Designing a minibinder for a NadR/Ttd14 AAA domain-containing protein

A tryptophan stands out in the binding site of this NadR/Ttd14 AAA domain-containing protein, sharing a helix with isoleucine, leucine and phenylalanine. Every structure and binding outcome here is predicted, and none is measured.

Target sequence: MKVLVLTGPESSGKSWLAEQLQARFGGRVVGEYVRHFIDEQRRDTCYADIPAIARGQLAWEDAARAERPALLILDTHLLSNILWSRILFGDCPDWLEPALLRRRYDLHLLLSPEGVAWSADGQRCQPELAQRQAFHRECQAWLERHRQPYRAIAGDWAERRRQAFAAVQGLLQDG

Starting binder: MRRGGFTPRERLFEFYKRRLLELFRSGNFAGYRRLFPELKRLFKDSPRFREFSRELFRLWFRS

Here is the predicted structure of the unmutated complex.
């Protein structure tokens, strides 16, 4: 079983790329538990909810790992929870980072926010590119600090797909 | 924002909130991290701080 993680800022094409990879290579895709949590709670979410969101994300990952797919595609993982907690709230539950670091992830695909547009009409407010670039740097810094294997994914949609397909093909061939 | 209804303490909160959002939107996360503890220290028990915390959470999962 190979565990692939898609990471990077909002509006970088993580979910789109997960679908492209699954269509090409098969496997199991796990999405973001936080969206499920928000839909289930039907109330405003706060910092105190982060431990429950993190536990739910890990439970979804663990359930998918138990299926033992040849390829497991995580449309992000606990790093997103850790980084957003630290960025927005200046704090993070102490157990999150150790829990992530005890797990094995075979490759991260780190998606750049540059070279793709998220505003369909270009006339509506969208996340500032500077904000998304800053989050991308936080992801990269964490992956490097903790010596996590990753490949940078950049360019237009076709270039991202080509880079991701090459990386995953190599990952699956390395046994 | 209320017209003429803000106390000095409420004006101080709005100043911190506006500055934090500017730092966040410009990608200055280091500046944000330096300033946010001050807002929390001064206003952690305030209803305004609780509402701002919910607003911050929405920034996380919008996509």
């Amino acid at each position: 079983m190979k565990v692939l993680v898609l990471t990077g800022p909002e509006s970088s094409g993580k979910s789109w790329l997960a679908e492209q990879l699954q269509a090409r290579f098969g496997g199991r895709v796990v999405g973001e538990y936080v969206r499920h949590f928000i839909d289930e709670q039907r109330r405003d979410t706060c910092y105190a909810d982060i431990p429950a969101i993190a536990r739910g994300q890990l439970a979804w990952e663990d359930a998918a790992r138990a299926e033992r797919p040849a390829l497991l595609i995580l449309d992000t993982h606990l790093l997103s929870n850790i980084l957003w907690s630290r960025i927005l709230f200046g704090d993070c539950p102490d157990w999150l980072e150790p829990a992530l670091l005890r797990r094995r992830y075979d490759l991260h695909l780190l998606l750049s926010p540059e070279g793709v547009a998220w505003s369909a009409d270009g006339q509506r407010c969208q996340p500032e590119l500077a904000q998304r670039q800053a989050f991308h740097r936080e992801c990269q810094a964490w992956l490097e600090r903790h010596r996590q294997p990753y490949r940078a994914i950049a360019g237009d949609w076709a270039e991202r797909r080509r880079q991701a397909f090459a990386a995953v093909q190599g990952l699956l061939q390395d046994g | 924002m209320r017209r003429g209804g803000f106390t000095p303490r409420e004006r101080l909160f709005e100043f911190y909130k506006r500055r934090l959002l500017e730092l966040f939107r410009s990608g200055n996360f280091a500046g944000y991290r330096r300033l946010f503890p001050e807002l929390k220290r001064l206003f952690k028990d305030s209803p305004r701080f609780r509402e701002f915390s919910r607003e911050l959470f929405r920034l996380w999962f919008r996509s």

That tryptophan, target Trp84, meets the binder's Phe24 and Trp60. Each step makes replacements in the working design, the best version of this three-helix binder so far.

Step 1. Problem: What does Phe57Leu/Trp60Asn do in helix 3? Solution: It is computed to be strongly unfavorable and is dropped. Leu57 keeps target Thr45 and Cys46 but loses Ile50 and Phe89, while Asn60 offers target Trp84 a small amide instead of a broad ring. Both probably weaken hydrophobic packing.

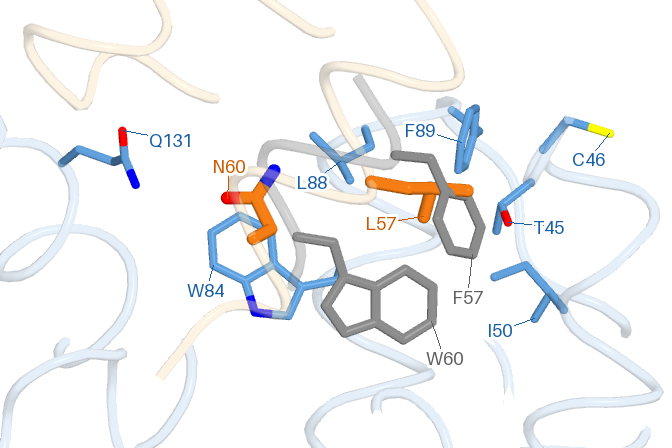
Phe57Leu/Trp60Asn near target Ile50, Trp84 and Phe89, with old side chains gray, new ones orange and target residues blue. Only one of the repeated predictions is pictured each time, with dashes for its possible hydrogen bonds; the text counts only contacts that most of the models share.

Step 2. Problem: How does Phe36Leu/Arg54Tyr/Phe57Tyr fare? Solution: Computed to be unfavorable, it is set aside. Leu36 still meets target Phe89, and Tyr57 adds target Ile53, but Tyr54 loses the salt bridge to target Asp44. Burying the Tyr57 hydroxyl may be costly, though no replacement is isolated.

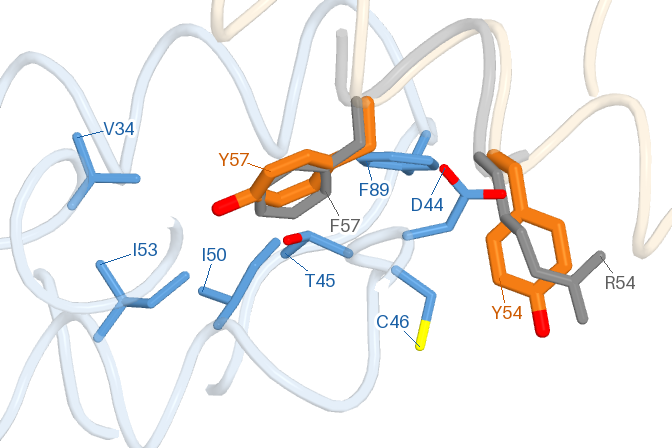
Arg54Tyr/Phe57Tyr beside target Asp44, Ile50, Ile53 and Phe89.

Step 3. Problem: What follows from Phe57Ile/Arg62Lys? Solution: The pair is computed to be highly unfavorable and is discarded. Ile57 trades target Ile50 for Trp84, and loop position 62 loses only a faint contact with target Glu10. Branched isoleucine may fit the pocket less well than a flat ring.

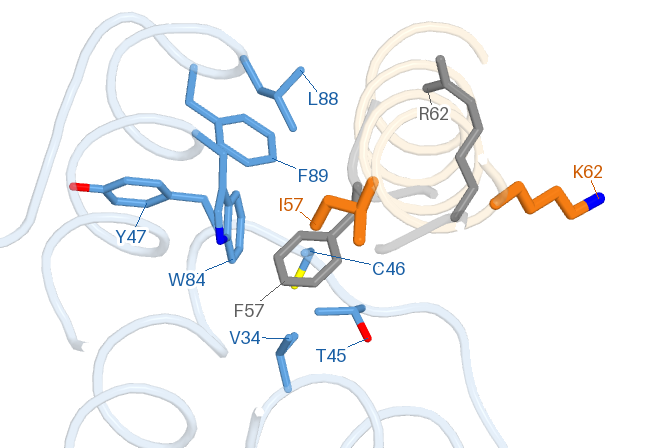
Phe57Ile/Arg62Lys with target Thr45, Cys46, Trp84 and Phe89.

Step 4. Problem: How does helix 3 take Leu56Asn/Phe61Trp? Solution: The change is computed to be strongly unfavorable and is not kept. Asn56 hydrogen-bonds to the target Leu88 backbone, but binder Tyr32 stops doing so, and position 56 loses target Phe89. Trp61 keeps target Ile38 but loses Val34, perhaps because it is too bulky.

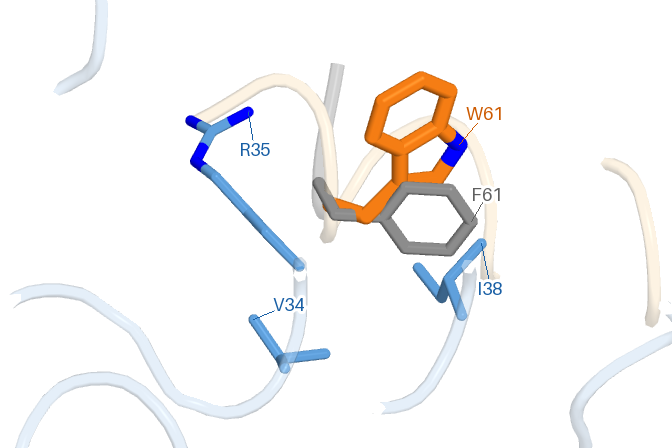
Phe61Trp beside target Val34, Arg35 and Ile38.

Step 5. Problem: What comes of Arg25Ala/Leu56Trp/Arg62Gln? Solution: This set, computed to be very unfavorable, is rejected. The binder shifts, with Ala25 hydrogen-bonding to target Gln131 and Gln62 to target Glu10. Where Leu56 rests against target Leu88 and Phe89, tryptophan only grazes Leu88, suggesting a poor fit.

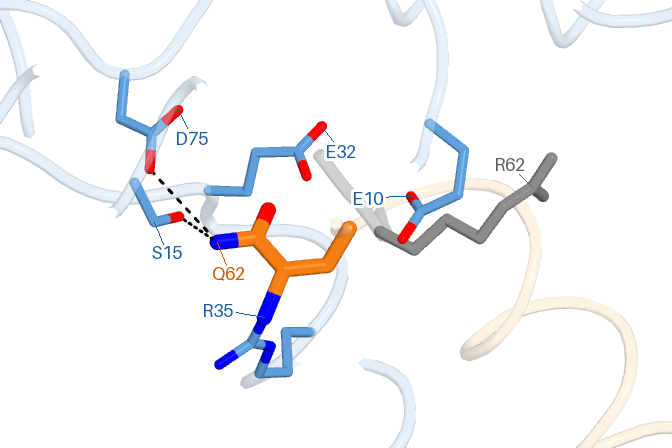
Arg62Gln near target Glu10, Glu32 and Arg35, with the old binder laid onto the new pose.

Step 6. Problem: What is the effect of Phe24Arg/Phe61Tyr/Ser63Val? Solution: It is computed to be strongly unfavorable and is dropped. No reliable complex emerges. Phe24 in helix 1 normally lies against target Trp84, Ile87 and Leu88, a nonpolar patch likely to suit arginine poorly, though the other replacements may contribute.

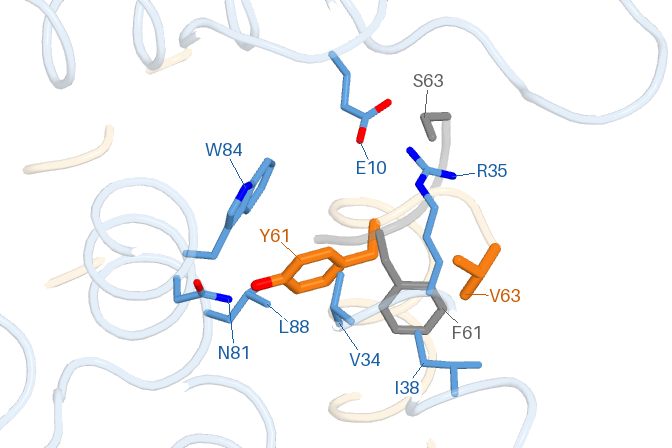
Phe61Tyr/Ser63Val with target Glu10, Val34, Arg35 and Ile38.

Step 7. Problem: What about Phe24Arg/Arg25Leu in helix 1? Solution: The pair is computed to be highly unfavorable and is discarded. Again the binder cannot be placed with confidence. Arg25 has only marginal contacts to lose, so suspicion falls on the charge replacing the Phe24 ring.

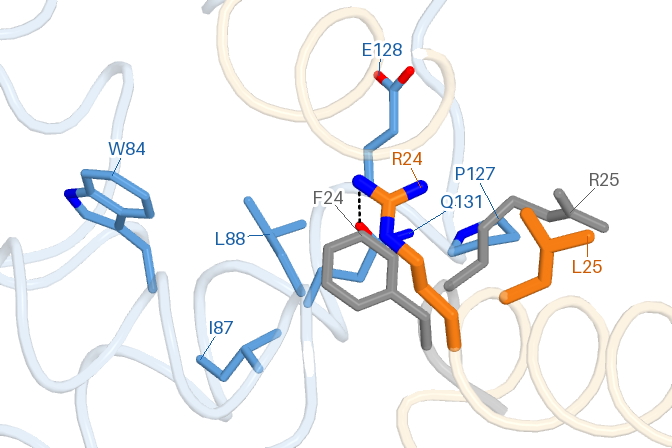
Phe24Arg/Arg25Leu near target Trp84, Ile87, Leu88 and Gln131.

Step 8. Problem: How do the loop replacements Gly27Leu/Arg62Leu fare? Solution: They are computed to be very unfavorable and are not kept. The binding mode becomes uncertain, which the sparse original contacts do not explain. The turn near target Ala130 and Ala134 may need glycine's small size or flexibility.

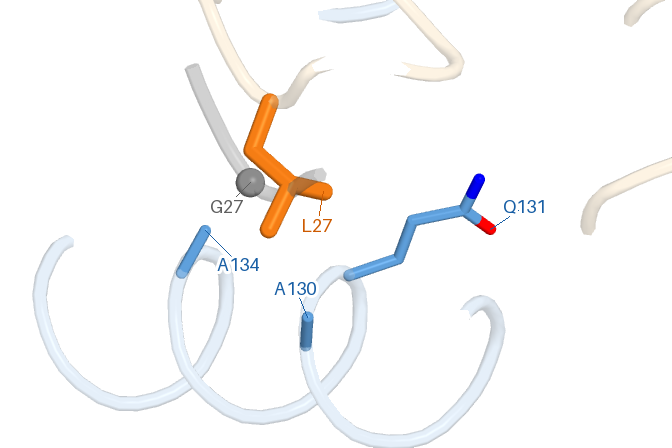
Gly27Leu beside target Ala130, Gln131 and Ala134.

Step 9. Problem: What does Arg25Leu/Arg54Ala do in helices 1 and 3? Solution: It is computed to be favorable and becomes the working design. Both new side chains merely brush the target, and position 54 loses its salt bridge to target Asp44. The gain may be indirect: binder Lys40 now pairs with target Asp91 and the Phe89 backbone, and binder Phe49 meets target Tyr47. Tolerance of Leu25 further implicates Arg24 in step 7.

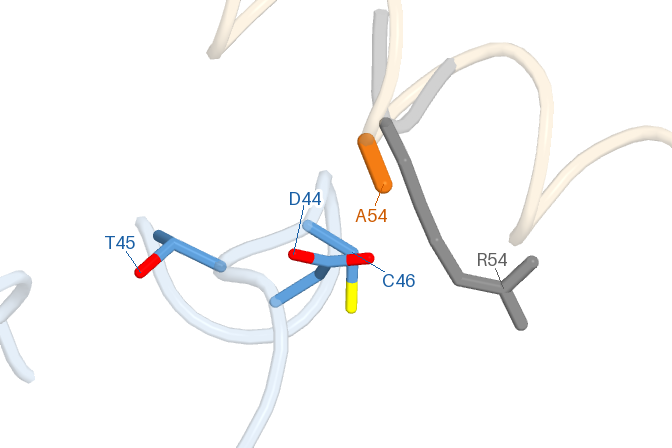
Arg54Ala beside target Asp44, Thr45 and Cys46.

Step 10. Problem: What follows from Phe24Tyr/Arg50Glu/Ser53Thr? Solution: Computed to be favorable, all three enter the working design. Tyr24 keeps target Leu88 and adds a backbone hydrogen bond to target Gln131. In helix 3, Glu50 removes a positive charge near target Arg43, plausibly easing repulsion, and Thr53 preserves serine's contacts with target Tyr47 and Phe89. Their contributions cannot be separated.

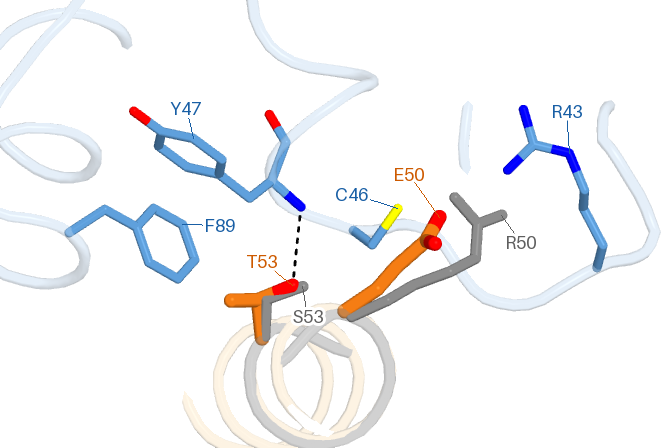
Arg50Glu/Ser53Thr with target Arg43, Cys46, Tyr47 and Phe89.

Step 11. Problem: How does Lys40Ala/Thr53Lys/Phe57Pro fare? Solution: It is computed to be strongly unfavorable and is rejected. No dependable pose remains. The replacements remove the partners of target Asp91, the Tyr47 backbone and the Ile50 pocket, and proline probably distorts helix 3.

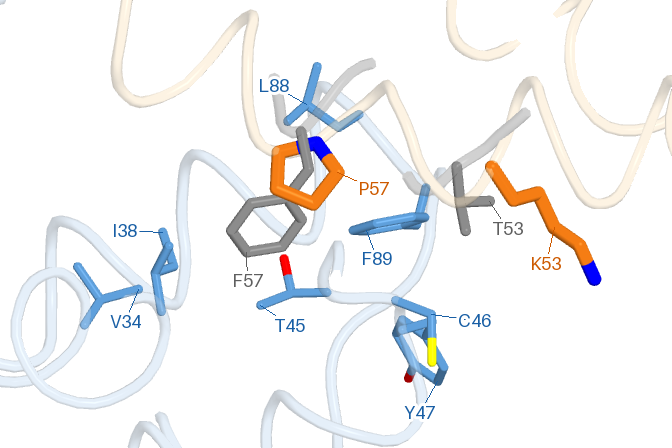
Thr53Lys/Phe57Pro near target Cys46, Tyr47 and Phe89.

Step 12. Problem: What comes of Phe36Val/Ala54Ser/Phe61Met? Solution: The set is computed to be highly unfavorable and is dropped. Met61 keeps most of the ring's contacts and Ser54 hydrogen-bonds to the target Thr45 backbone. However, Val36 and Leu56 lose target Phe89, and binder Thr53 loses target Tyr47, which likely outweighs the new bond.

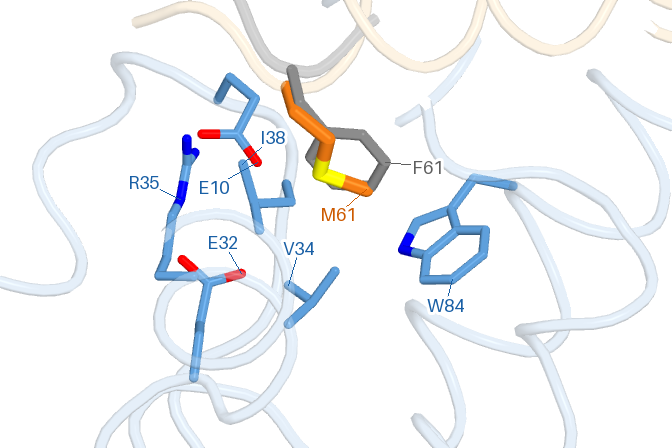
Phe61Met among target Val34, Arg35, Ile38 and Trp84.

Step 13. Problem: What is the effect of Arg33Lys/Phe57Met? Solution: It is computed to be roughly neutral, so the working design stands. Lys33 in helix 2 loses target Ile87 and the Glu138 salt bridge. Met57 loses target Ile50 and Ile53 but keeps Thr45, Cys46, Trp84 and Phe89. Flexible methionine may adapt here better than leucine or isoleucine.

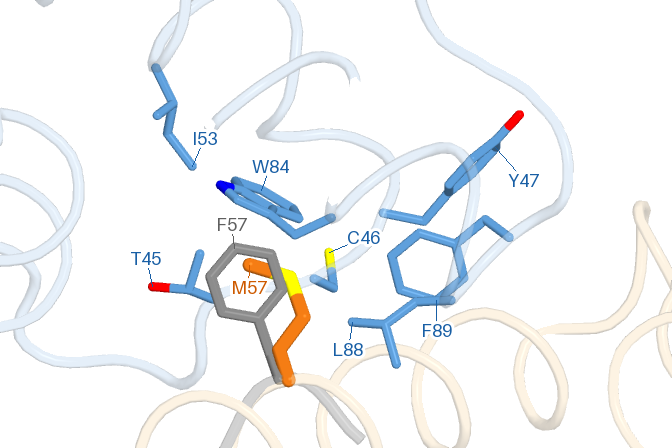
Phe57Met with target Cys46, Ile53, Trp84 and Phe89.

Step 14. Problem: What about Phe29Tyr/Ser63His? Solution: Computed to be unfavorable, the pair is set aside. Tyr29 in helix 2 hydrogen-bonds to target Gln131, but both it and binder Arg33 lose target Ile87. Terminal position 63 stays peripheral, so the lost hydrophobic contact is the likelier cause.

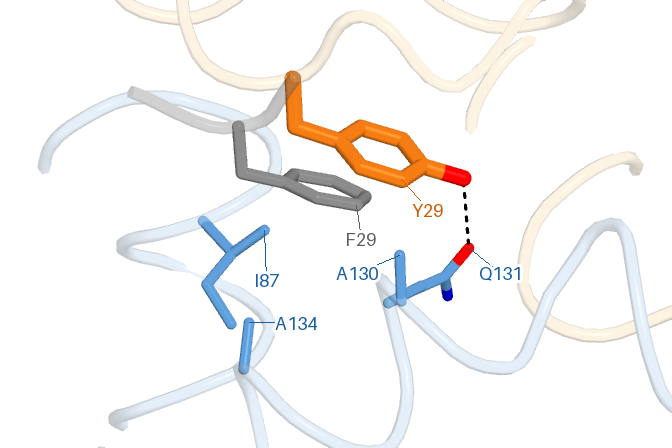
Phe29Tyr beside target Ile87, Gln131 and Ala134.

Step 15. Problem: How does helix 1 take Glu10Gln/Ser26Ala? Solution: The change is computed to be about neutral and is not carried forward. Binder position 10 has no stable contact either way, and Ala26 only skims target Gln126. Gains and losses elsewhere appear to balance.

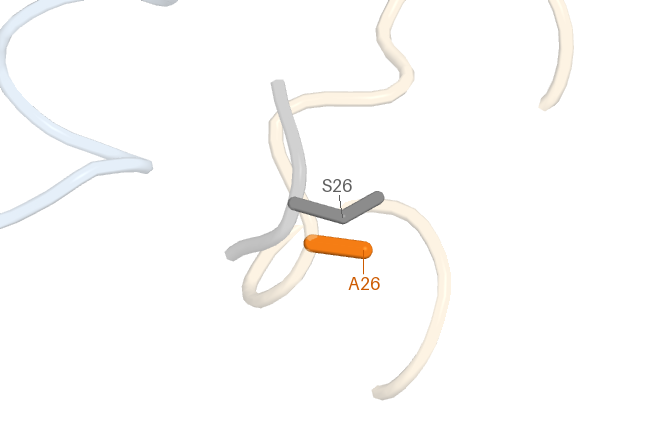
Ser26Ala, with no target residue close enough to draw.

Step 16. Problem: What does Phe29Leu/Phe36Asp do in helix 2? Solution: It is computed to be very unfavorable and is discarded. The complex is no longer reliably modelled. The rings covering target Ile87 and Phe89 are gone, and a carboxylate beside Phe89 is probably costly.

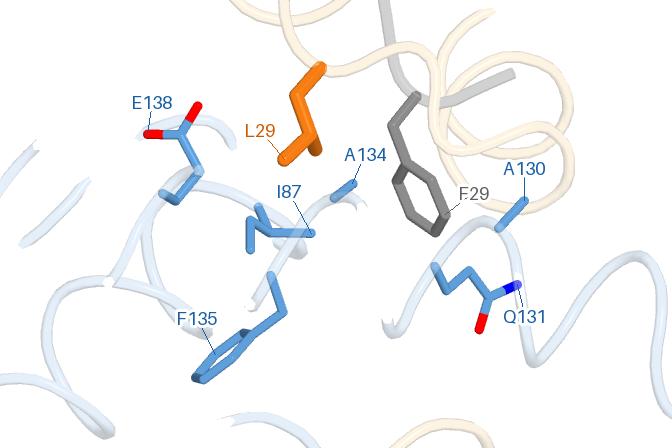
Phe29Leu near target Ile87, Gln131 and Phe135.

Step 17. Problem: What follows from Tyr32Phe/Phe61Asn? Solution: The pair is computed to be strongly unfavorable and is dropped. The binder has no trustworthy placement. Its Phe32 lacks the hydroxyl for bonding to the target Leu88 backbone, and Asn61 puts a polar group where a ring meets target Val34, Ile38 and Trp84. Either could be responsible.

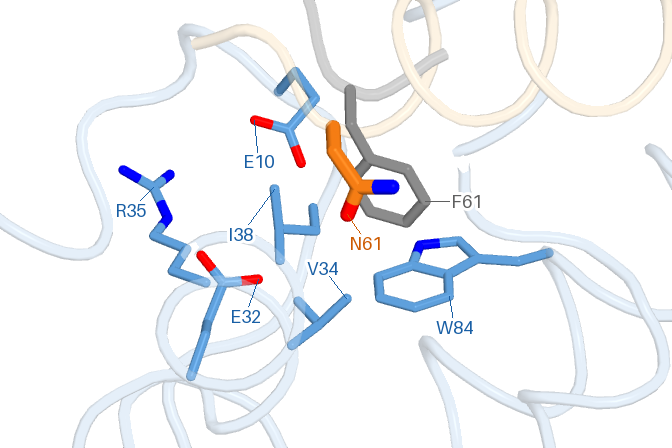
Phe61Asn with target Val34, Arg35, Ile38 and Trp84.

The best design comes from step 10. It carries Phe24Tyr/Arg25Leu/Arg50Glu/Ser53Thr/Arg54Ala, has a confidently predicted interface, and is computed to be far more favorable than the start.

Final binder: MRRGGFTPRERLFEFYKRRLLELYLSGNFAGYRRLFPELKRLFKDSPRFEEFTAELFRLWFRS

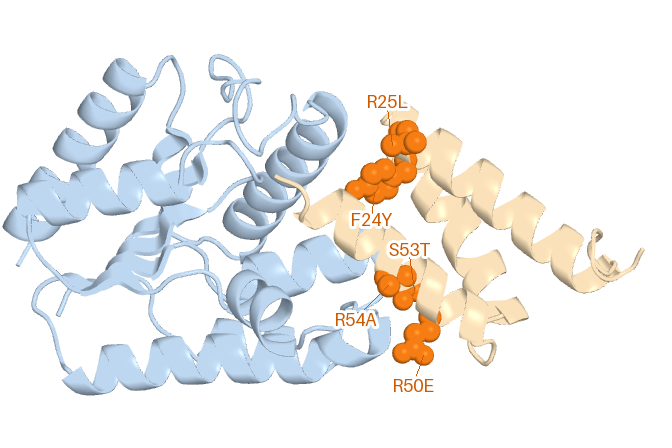
The final complex, with the target pale blue, the binder pale orange and side chains that differ from the start as orange spheres.

The predictions favor a largely aromatic binder face. Phenylalanine or tyrosine at 24, with Phe29, Tyr32 and Phe36, covers target Ile87, Leu88 and Phe89. On helix 3, Leu56 meets target Phe89, Phe57 reaches target Ile50 and Ile53, and Trp60 and Phe61 both lie against target Trp84. Methionine appears tolerable at 57.

Around this core, the predictions favor lysine at 40 for target Asp91, a small hydroxyl side chain at 53 for the target Tyr47 backbone, and glutamate at 50 near target Arg43. The salt bridges from binder positions 33 and 54 seem dispensable. Since replacements come in groups, the cautions are inferences: avoid charge at 24 or 36, small polar residues at 56, 60 or 61, extra bulk at 27 or 56, tyrosine at 29, and branched aliphatic residues or proline at 57.